Mutations in an antibody Fv designed against a NifX-family protein

The target is a predicted Fe-Mo cluster-binding protein of the NifX family, from unclassified Butyrivibrio.

Target sequence: MKYQVALASYSGENIDLHFGRCVKFLIAEITDNANWEYVDEIDTGLACNGGCDHENIEAVAEKISHCKYALSARIGPGAARILLSKGIKALEIENEIDQAIEKLMIYDRARSDRAVVENT

Starting Fv, with heavy (HC) and light (LC) chains each numbered sequentially: VH: QVQLQQSGPRLVRPSQTLSLTCAISGDSVSGDRLRWSWIRQSPSRGLEWLGRTYYHNKWSNDYAVSVKSRITVNPDTSRNQFTLQLNSVTPEDTALYYCARSIRGRRKPSYYLDYWGQGTLVTVSS VL: QSALTQPASVSGSPGQSITISCTGTSSDIGAGNNVSWYQQHPDKAPKVLLYEVSKRPSGVSSRFSGSKSGNTASLTISGLQAEDQADYHCSSRDYPFLYVFGGGTKLTVL

Predicted structure:
């Protein structure tokens, strides 16, 4: 089981950008909620340039639409809803990237377990 | 023992396309986490990264803003090589051109070039 | 104009230590630990000396060391030897771009 995560990181070491100010996302691939590695960097352009336009947020979401999650230091509720409509769950996690991904794996396991119970 | 061997013409006329090839031994051009770059060097600008190609589920490219409108970097898996095409050259494109490798780190991004080709001096002149 | 600023030249005598500076901005050197240094002898390709500020690849002498503070990275060469006479280039990631280089420093061993 594999999924990808977009990381809003200025430093390349921490999740330290607001979603709307991130112009290039680091992409991590998580395998079996146990291992992860970097796989890509994607230029998206700004979602928020003076204001957070629905069209700009959609353009960013399309470029990372293969990601199950997007991690940022902050994200507005409107942007998070647009991402979710594209199948991307936005999470606010302001940690070192290693620690942020460990927290994400715990979150994803709990979310997956809830979904299985609901479908049985 | 990764080795990068460059080839291509050394004289190109203005407005033509500069084309160079980098042959890879000891690695695969489609190898996991490998990135294949072109860099040039001139007295006026020093070292300048131009662009790269790499494979992760698909082929992807990144290009420097200064040349983005004129550059193409292509892999050739059957010959285990990658190429540079730089269109519409001017005398300002006269430089020593290098190909180079980098590796994306597993848990840390990596932005250094660990193996370099021998270099090809390309002159753009009438 | 190079994105990163290096002195054009430095000199030292055998056995001395020298330091080469590389100054950038908060978007490149100041943004993280993605600084590398390359040694280039005449008519040769650059060779990586240091990466991630201070890490040495296998085969690189411990006489080469690196550090950074704020927006300035430094390469220190201790126990200078004649074969250290070369050009030295710094490089960094520059968010959101991938690579920027310094203008290079010519080291002369007197």
């Amino acid at each position: 089981m594999k999924y990808q995560v977009a990381l809003a990181s200025y430093s390349g070491e921490n999740i330290d950008l607001h979603f709307g100010r991130c112009v290039k996302f680091l992409i991590a691939e998580i395998t079996d909620n146990a291992n992860w590695e970097y796989v890509d960097e994607i230029d998206t352009g700004l979602a928020c340039n003076g204001g957070c336009d629905h069209e700009n947020i959609e353009a960013v979401a399309e470029k990372i639409s293969h990601c199950k999650y997007a991690l940022s230091a902050r994200i507005g509720p409107g942007a998070a809803r647009i991402l979710l409509s594209k199948g991307i769950k936005a999470l606010e996690i302001e940690n070192e990237i290693d620690q942020a991904i460990e927290k994400l794996m715990i979150y994803d396991r709990a979310r997956s377990d809830r979904a299985v119970v609901e479908n049985t | 023992q990764v080795q990068l061997q460059q080839s291509g013409p050394r004289l190109v006329r203005p407005s033509q396309t500069l084309s160079l090839t980098c042959a890879i031994s000891g690695d695969s051009v489609s190898g996991d986490r490998l990135r294949w770059s072109w860099i040039r060097q001139s007295p006026s600008r020093g070292l300048e990264w131009l662009g790269r190609t790499y494979y992760h589920n698909k082929w992807s490219n990144d290009y420097a803003v200064s040349v983005k409108s004129r550059i193409t970097v292509n892999p050739d898996t059957s010959r285990n090589q990658f190429t540079l095409q730089l269109n519409s050259v001017t005398p300002e494109d006269t430089a020593l051109y290098y190909c180079a490798r980098s590796i994306r780190g597993r848990r840390k991004p990596s932005y250094y070039l660990d193996y370099w080709g021998q270099g090809t001096l390309v002159t753009v002149s009438s | 104009q190079s994105a990163l600023t290096q002195p054009a030249s430095v000199s030292g005598s055998p056995g001395q230590s020298i330091t080469i500076s590389c100054t950038g901005t908060s978007s490149d050197i100041g943004a993280g630990n993605n600084v590398s240094w390359y040694q280039q002898h005449p008519d040769k390709a650059p060779k990586v000396l240091l990466y991630e500020v201070s890490k040495r690849p296998s085969g690189v002498s411990s006489r080469f060391s690196g550090s950074k503070s704020g927006n300035t990275a430094s390469l220190t060469i201790s126990g200078l030897q004649a074969e250290d006479q070369a050009d030295y280039h710094c490089s960094s990631r520059d968010y959101p771009f991938l690579y920027v280089f310094g203008g290079g420093t010519k080291l002369t061993v007197l």

Every structure and binding outcome here is predicted by computation, and none is measured.

1. Q: In the starting design, our first reference, HC Arg107 of CDR-H3 lies against target Trp36 and hydrogen-bonds to its backbone. What does asparagine in its place do? A: Predicted binding is far weaker. Asparagine cannot be placed reliably, and is probably too short to reproduce arginine's contacts.

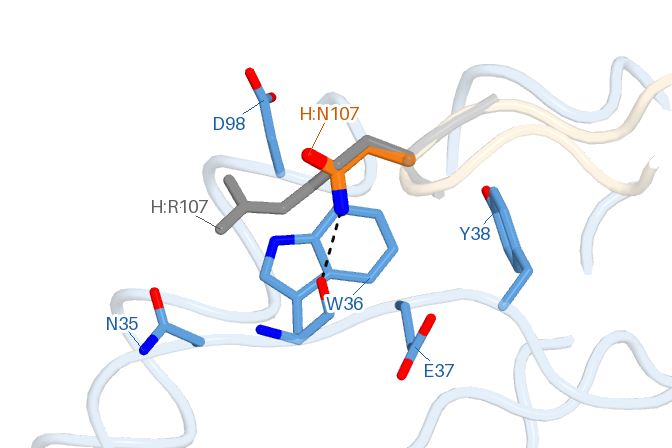
Asparagine (orange) in place of HC Arg107 (gray), with target Asn35, Trp36 and Glu37 in blue. Throughout, dashed lines are the polar contacts of just the one model drawn; the description keeps to bonds found in a majority of the models.

2. Q: LC Tyr95 in CDR-L3 nestles among target Tyr10, Leu17, Val23 and Lys24, hydrogen-bonding to the backbone of the last two. How does arginine fare here? A: The modelled interaction gets much weaker. Arginine keeps only the Tyr10 contact, although LC Phe97 now reaches target Lys24 and Leu26. A flexible, charged side chain likely suits this largely nonpolar patch poorly.

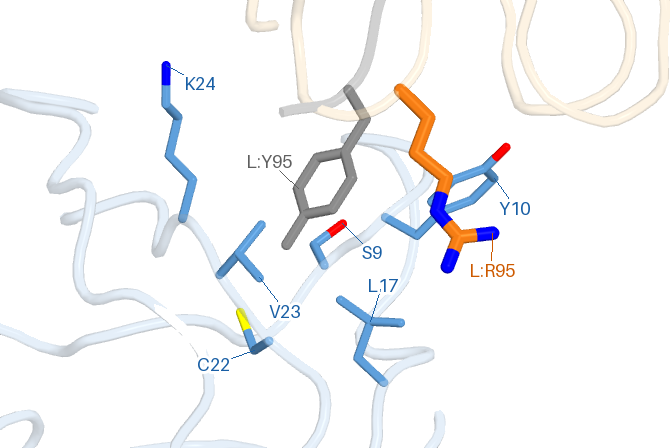
Arginine in place of LC Tyr95, near target Tyr10, Leu17, Val23 and Lys24.

3. Q: What about methionine in place of LC Tyr95, against those same four residues? A: The candidate underperforms in silico. Methionine touches target Tyr10, Val23 and Lys24 but loses Leu17 and both hydrogen bonds, while LC Pro96 leaves target Val23. Nonpolar bulk seems to replace only part of tyrosine's contribution.

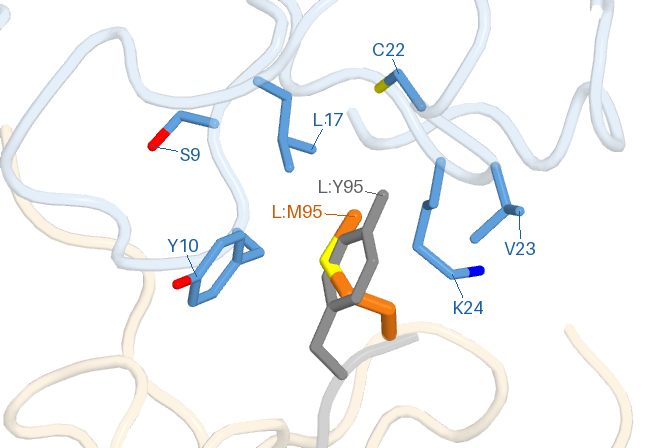
Methionine in place of LC Tyr95, near target Tyr10, Leu17, Val23 and Lys24.

4. Q: Neighboring LC Pro96 rests on target Val23 and Lys24. What happens with leucine there? A: Predicted binding is essentially unchanged, so proline stays. Leucine touches Val23, and its backbone hydrogen-bonds to Lys24. Changes elsewhere may cancel: HC Arg35 gains a salt bridge to target Glu41, while LC Tyr95 loses target Leu17.

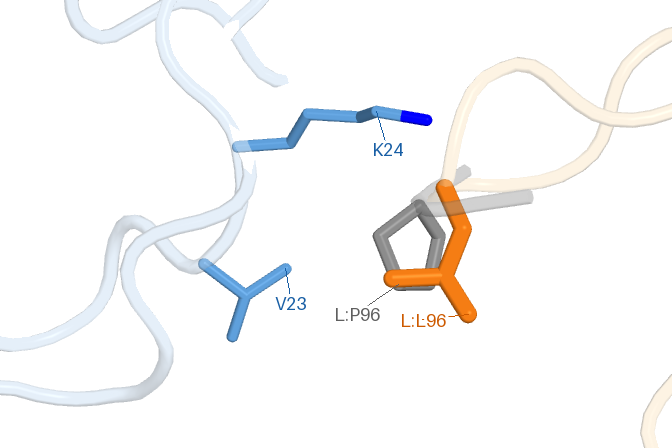
Leucine in place of LC Pro96, beside target Val23 and Lys24.

5. Q: This candidate has lysine in place of HC Arg104, which touches target Tyr38 from CDR-H3, and alanine in place of LC Pro96, over target Val23 and Lys24. How does the pair fare? A: It is computed to be strongly unfavorable. Alanine only grazes Lys24, yet lysine contacts target Tyr38 and Val39 and forms a salt bridge with Glu37. The contacts do not explain the drop, and neither mutation can be blamed alone.

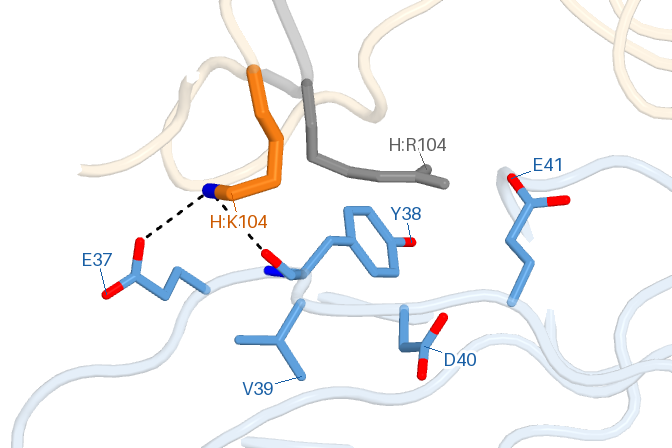
Lysine in place of HC Arg104, near target Glu37, Tyr38 and Val39.

6. Q: LC Leu98 in CDR-L3 just brushes target Lys24 and Glu41. What does asparagine do here? A: The predicted effect is neutral, and the reference stands. Asparagine makes no lasting contact, suggesting that leucine contributes little directly.

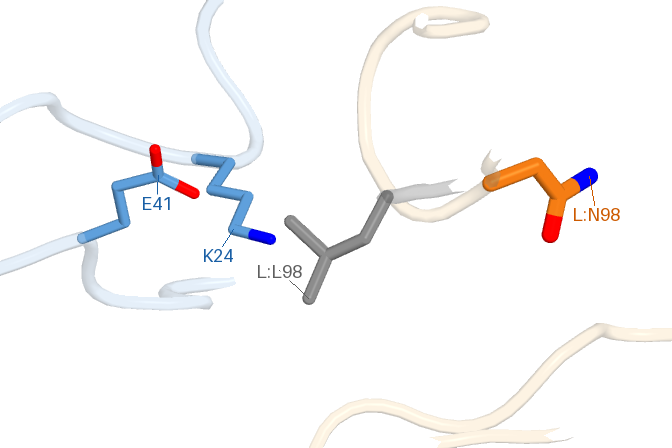
Asparagine in place of LC Leu98, near target Lys24 and Glu41.

7. Q: HC Tyr54 in CDR-H2 hydrogen-bonds to target Asp40. What follows from tryptophan in its place? A: Predicted binding is stronger, and this candidate becomes the reference. The larger ring lies against Asp40, while HC Lys58 and HC Arg35 gain salt bridges to target Asp40 and Glu41, respectively. Tryptophan may seat the heavy chain better along this acidic strand.

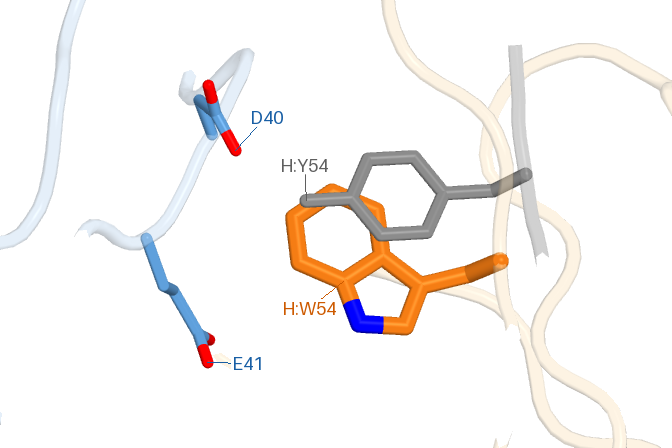
Tryptophan in place of HC Tyr54, beside target Asp40 and Glu41.

8. Q: HC Arg104 now touches target Tyr38 and Val39 and hydrogen-bonds to the Tyr38 backbone. How does leucine compare? A: It outperforms the reference in silico and is carried forward. Leucine covers target Tyr38, Val39 and Asp40, while HC Arg33 takes up the backbone bond and pairs with target Glu37. Position 104 appears to suit nonpolar packing, with the polar work done nearby.

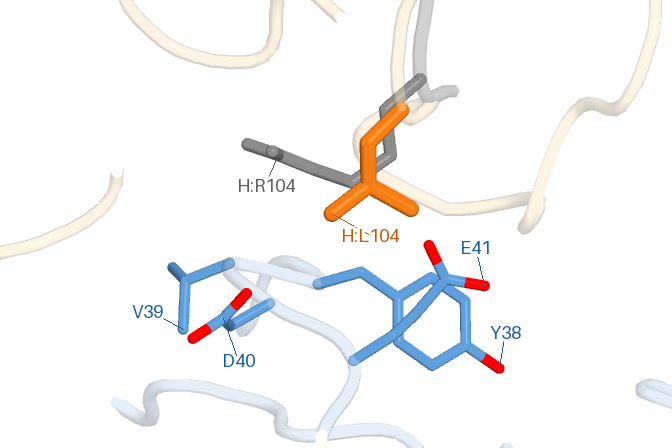
Leucine in place of HC Arg104, near target Tyr38, Val39 and Asp40.

9. Q: HC Arg52 in CDR-H2 pairs with target Glu41 but sits near the positive Lys24, and LC Tyr95 fills its usual patch. What if they become glutamine and lysine, respectively? A: The predicted effect is strongly negative. Glutamine has no stable partner, and lysine retains only target Tyr10. Losing tyrosine is a plausible cause, given candidates 2 and 3, though the missing salt bridge may contribute.

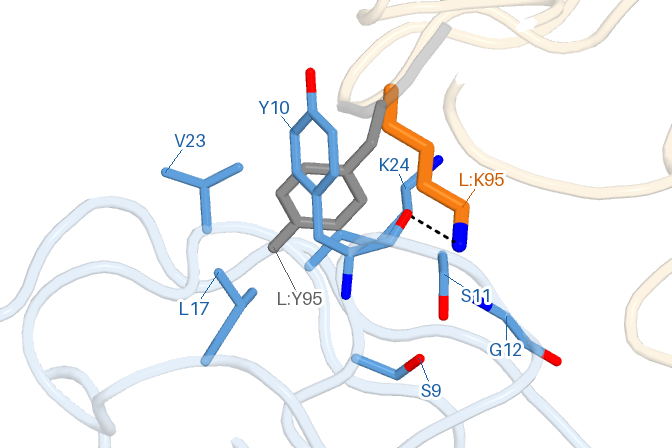
Lysine in place of LC Tyr95, near target Tyr10, Leu17, Val23 and Lys24.

10. Q: LC Ser26 in CDR-L1 skims target Tyr10. What is the effect of threonine in its place? A: The modelled interaction holds about level, and serine stays. Threonine's contact is just as faint, so its extra methyl probably finds little to touch.

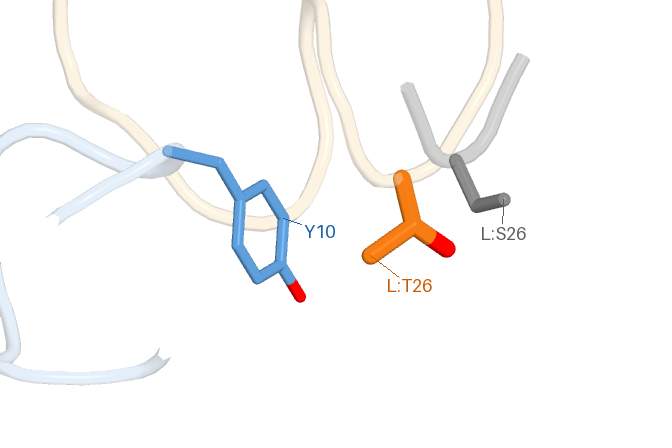
Threonine in place of LC Ser26, near target Tyr10.

11. Q: HC Pro109 in CDR-H3 sits against target Leu26 and Tyr38, while LC Tyr99 in CDR-L3 has no consistent target contact. What do valine in place of Pro109 and proline in place of Tyr99 do together? A: The pair is computed to be favorable, and both enter the reference. Valine keeps the same partners, and the new proline stays clear of the target. LC Phe97 gains target Tyr10 and Gly12, so the loops may settle differently, but the credit cannot be divided.

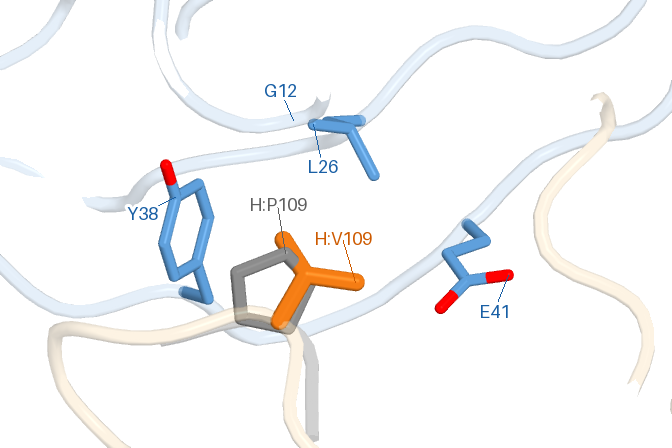
Valine in place of HC Pro109, near target Leu26 and Tyr38.

12. Q: LC Pro96 still touches target Val23 and Lys24, now with a hydrogen bond from its backbone to Lys24. How does glycine fare? A: Predicted binding hardly moves, and proline is kept. Glycine only brushes target Lys24 and Glu41, but new contacts from LC Ser27 and LC Arg93 to target Tyr10 may compensate.

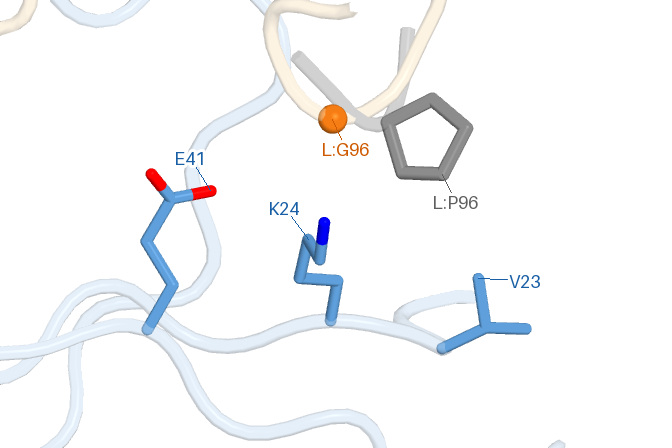
Glycine in place of LC Pro96, near target Val23, Lys24 and Glu41.

13. Q: What comes of isoleucine in place of HC Val109, which contacts target Leu26 and Tyr38? A: The candidate roughly ties the reference in silico, so valine remains. Isoleucine meets the same residues, suggesting that its extra carbon fits but adds little.

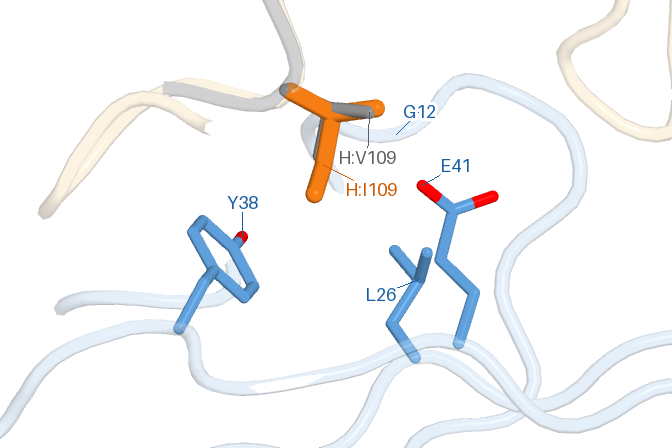
Isoleucine in place of HC Val109, near target Leu26 and Tyr38.

14. Q: HC Arg33 in CDR-H1 hydrogen-bonds to the target Tyr38 backbone, and LC Phe97 in CDR-L3 touches target Tyr10, Gly12 and Leu26. What if they become alanine and glycine, respectively? A: Predicted binding is much weaker, and the reference stands. Neither small residue stays in touch with the target, and LC Arg93 and LC Pro96 lose hydrogen bonds too. The missing arginine, the missing ring or both could be responsible.

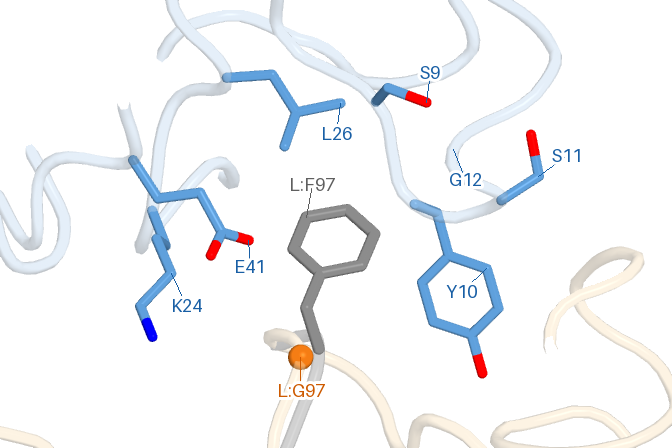
Glycine in place of LC Phe97, near target Tyr10, Gly12 and Leu26.

15. Q: LC Ala31 in CDR-L1 rests against target Tyr10. What does serine do there? A: The mutation is computed to be roughly neutral and is not kept. Serine only grazes target Tyr10 and Ser11, while LC Ser27 settles against Tyr10, perhaps making up the difference.

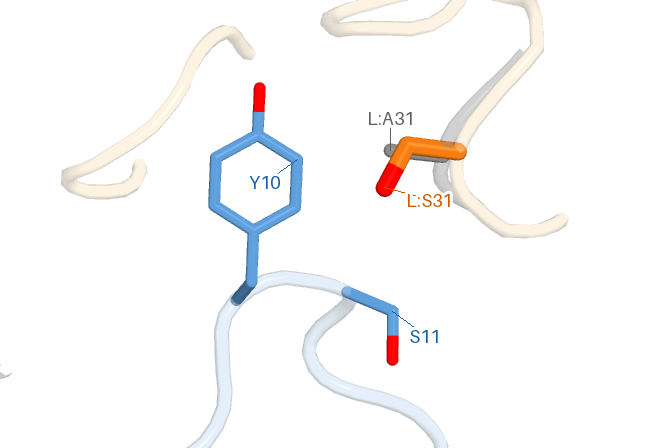
Serine in place of LC Ala31, beside target Tyr10 and Ser11.

The best design overall is candidate 11. It carries tryptophan in place of HC Tyr54, leucine in place of HC Arg104, valine in place of HC Pro109 and proline in place of LC Tyr99. Its interface is confidently modelled, and its predicted binding is far stronger than the starting design's.

Final sequence: VH: QVQLQQSGPRLVRPSQTLSLTCAISGDSVSGDRLRWSWIRQSPSRGLEWLGRTWYHNKWSNDYAVSVKSRITVNPDTSRNQFTLQLNSVTPEDTALYYCARSILGRRKVSYYLDYWGQGTLVTVSS VL: QSALTQPASVSGSPGQSITISCTGTSSDIGAGNNVSWYQQHPDKAPKVLLYEVSKRPSGVSSRFSGSKSGNTASLTISGLQAEDQADYHCSSRDYPFLPVFGGGTKLTVL

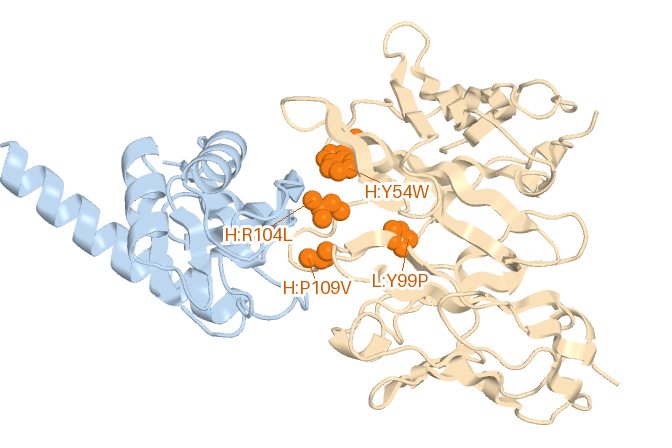
The final complex, with the target pale blue, the binder pale orange and side chains that differ from the start as orange spheres.

The predictions favor a heavy chain that follows the target strand from Asn35 to Glu41. They prefer a long arginine at HC 107 against target Trp36, nonpolar leucine at HC 104 over target Tyr38 and Val39, and a broad tryptophan at HC 54 beside target Asp40. Valine and isoleucine serve about equally at HC 109. In the best model, HC Arg52, Lys58, Arg106 and Lys108 also pair with the target's acidic residues, though none is tested alone.

On the light chain, the predictions favor tyrosine at LC 95, where it combines ring packing with hydrogen bonding to the target backbone. They disfavor methionine there, and arginine more strongly. They also argue against removing the HC Arg33 and LC Phe97 side chains together, or combining HC Lys104 with LC Ala96. LC positions 26, 31, 96 and 98 tolerate the single mutations tried, with no predicted gain.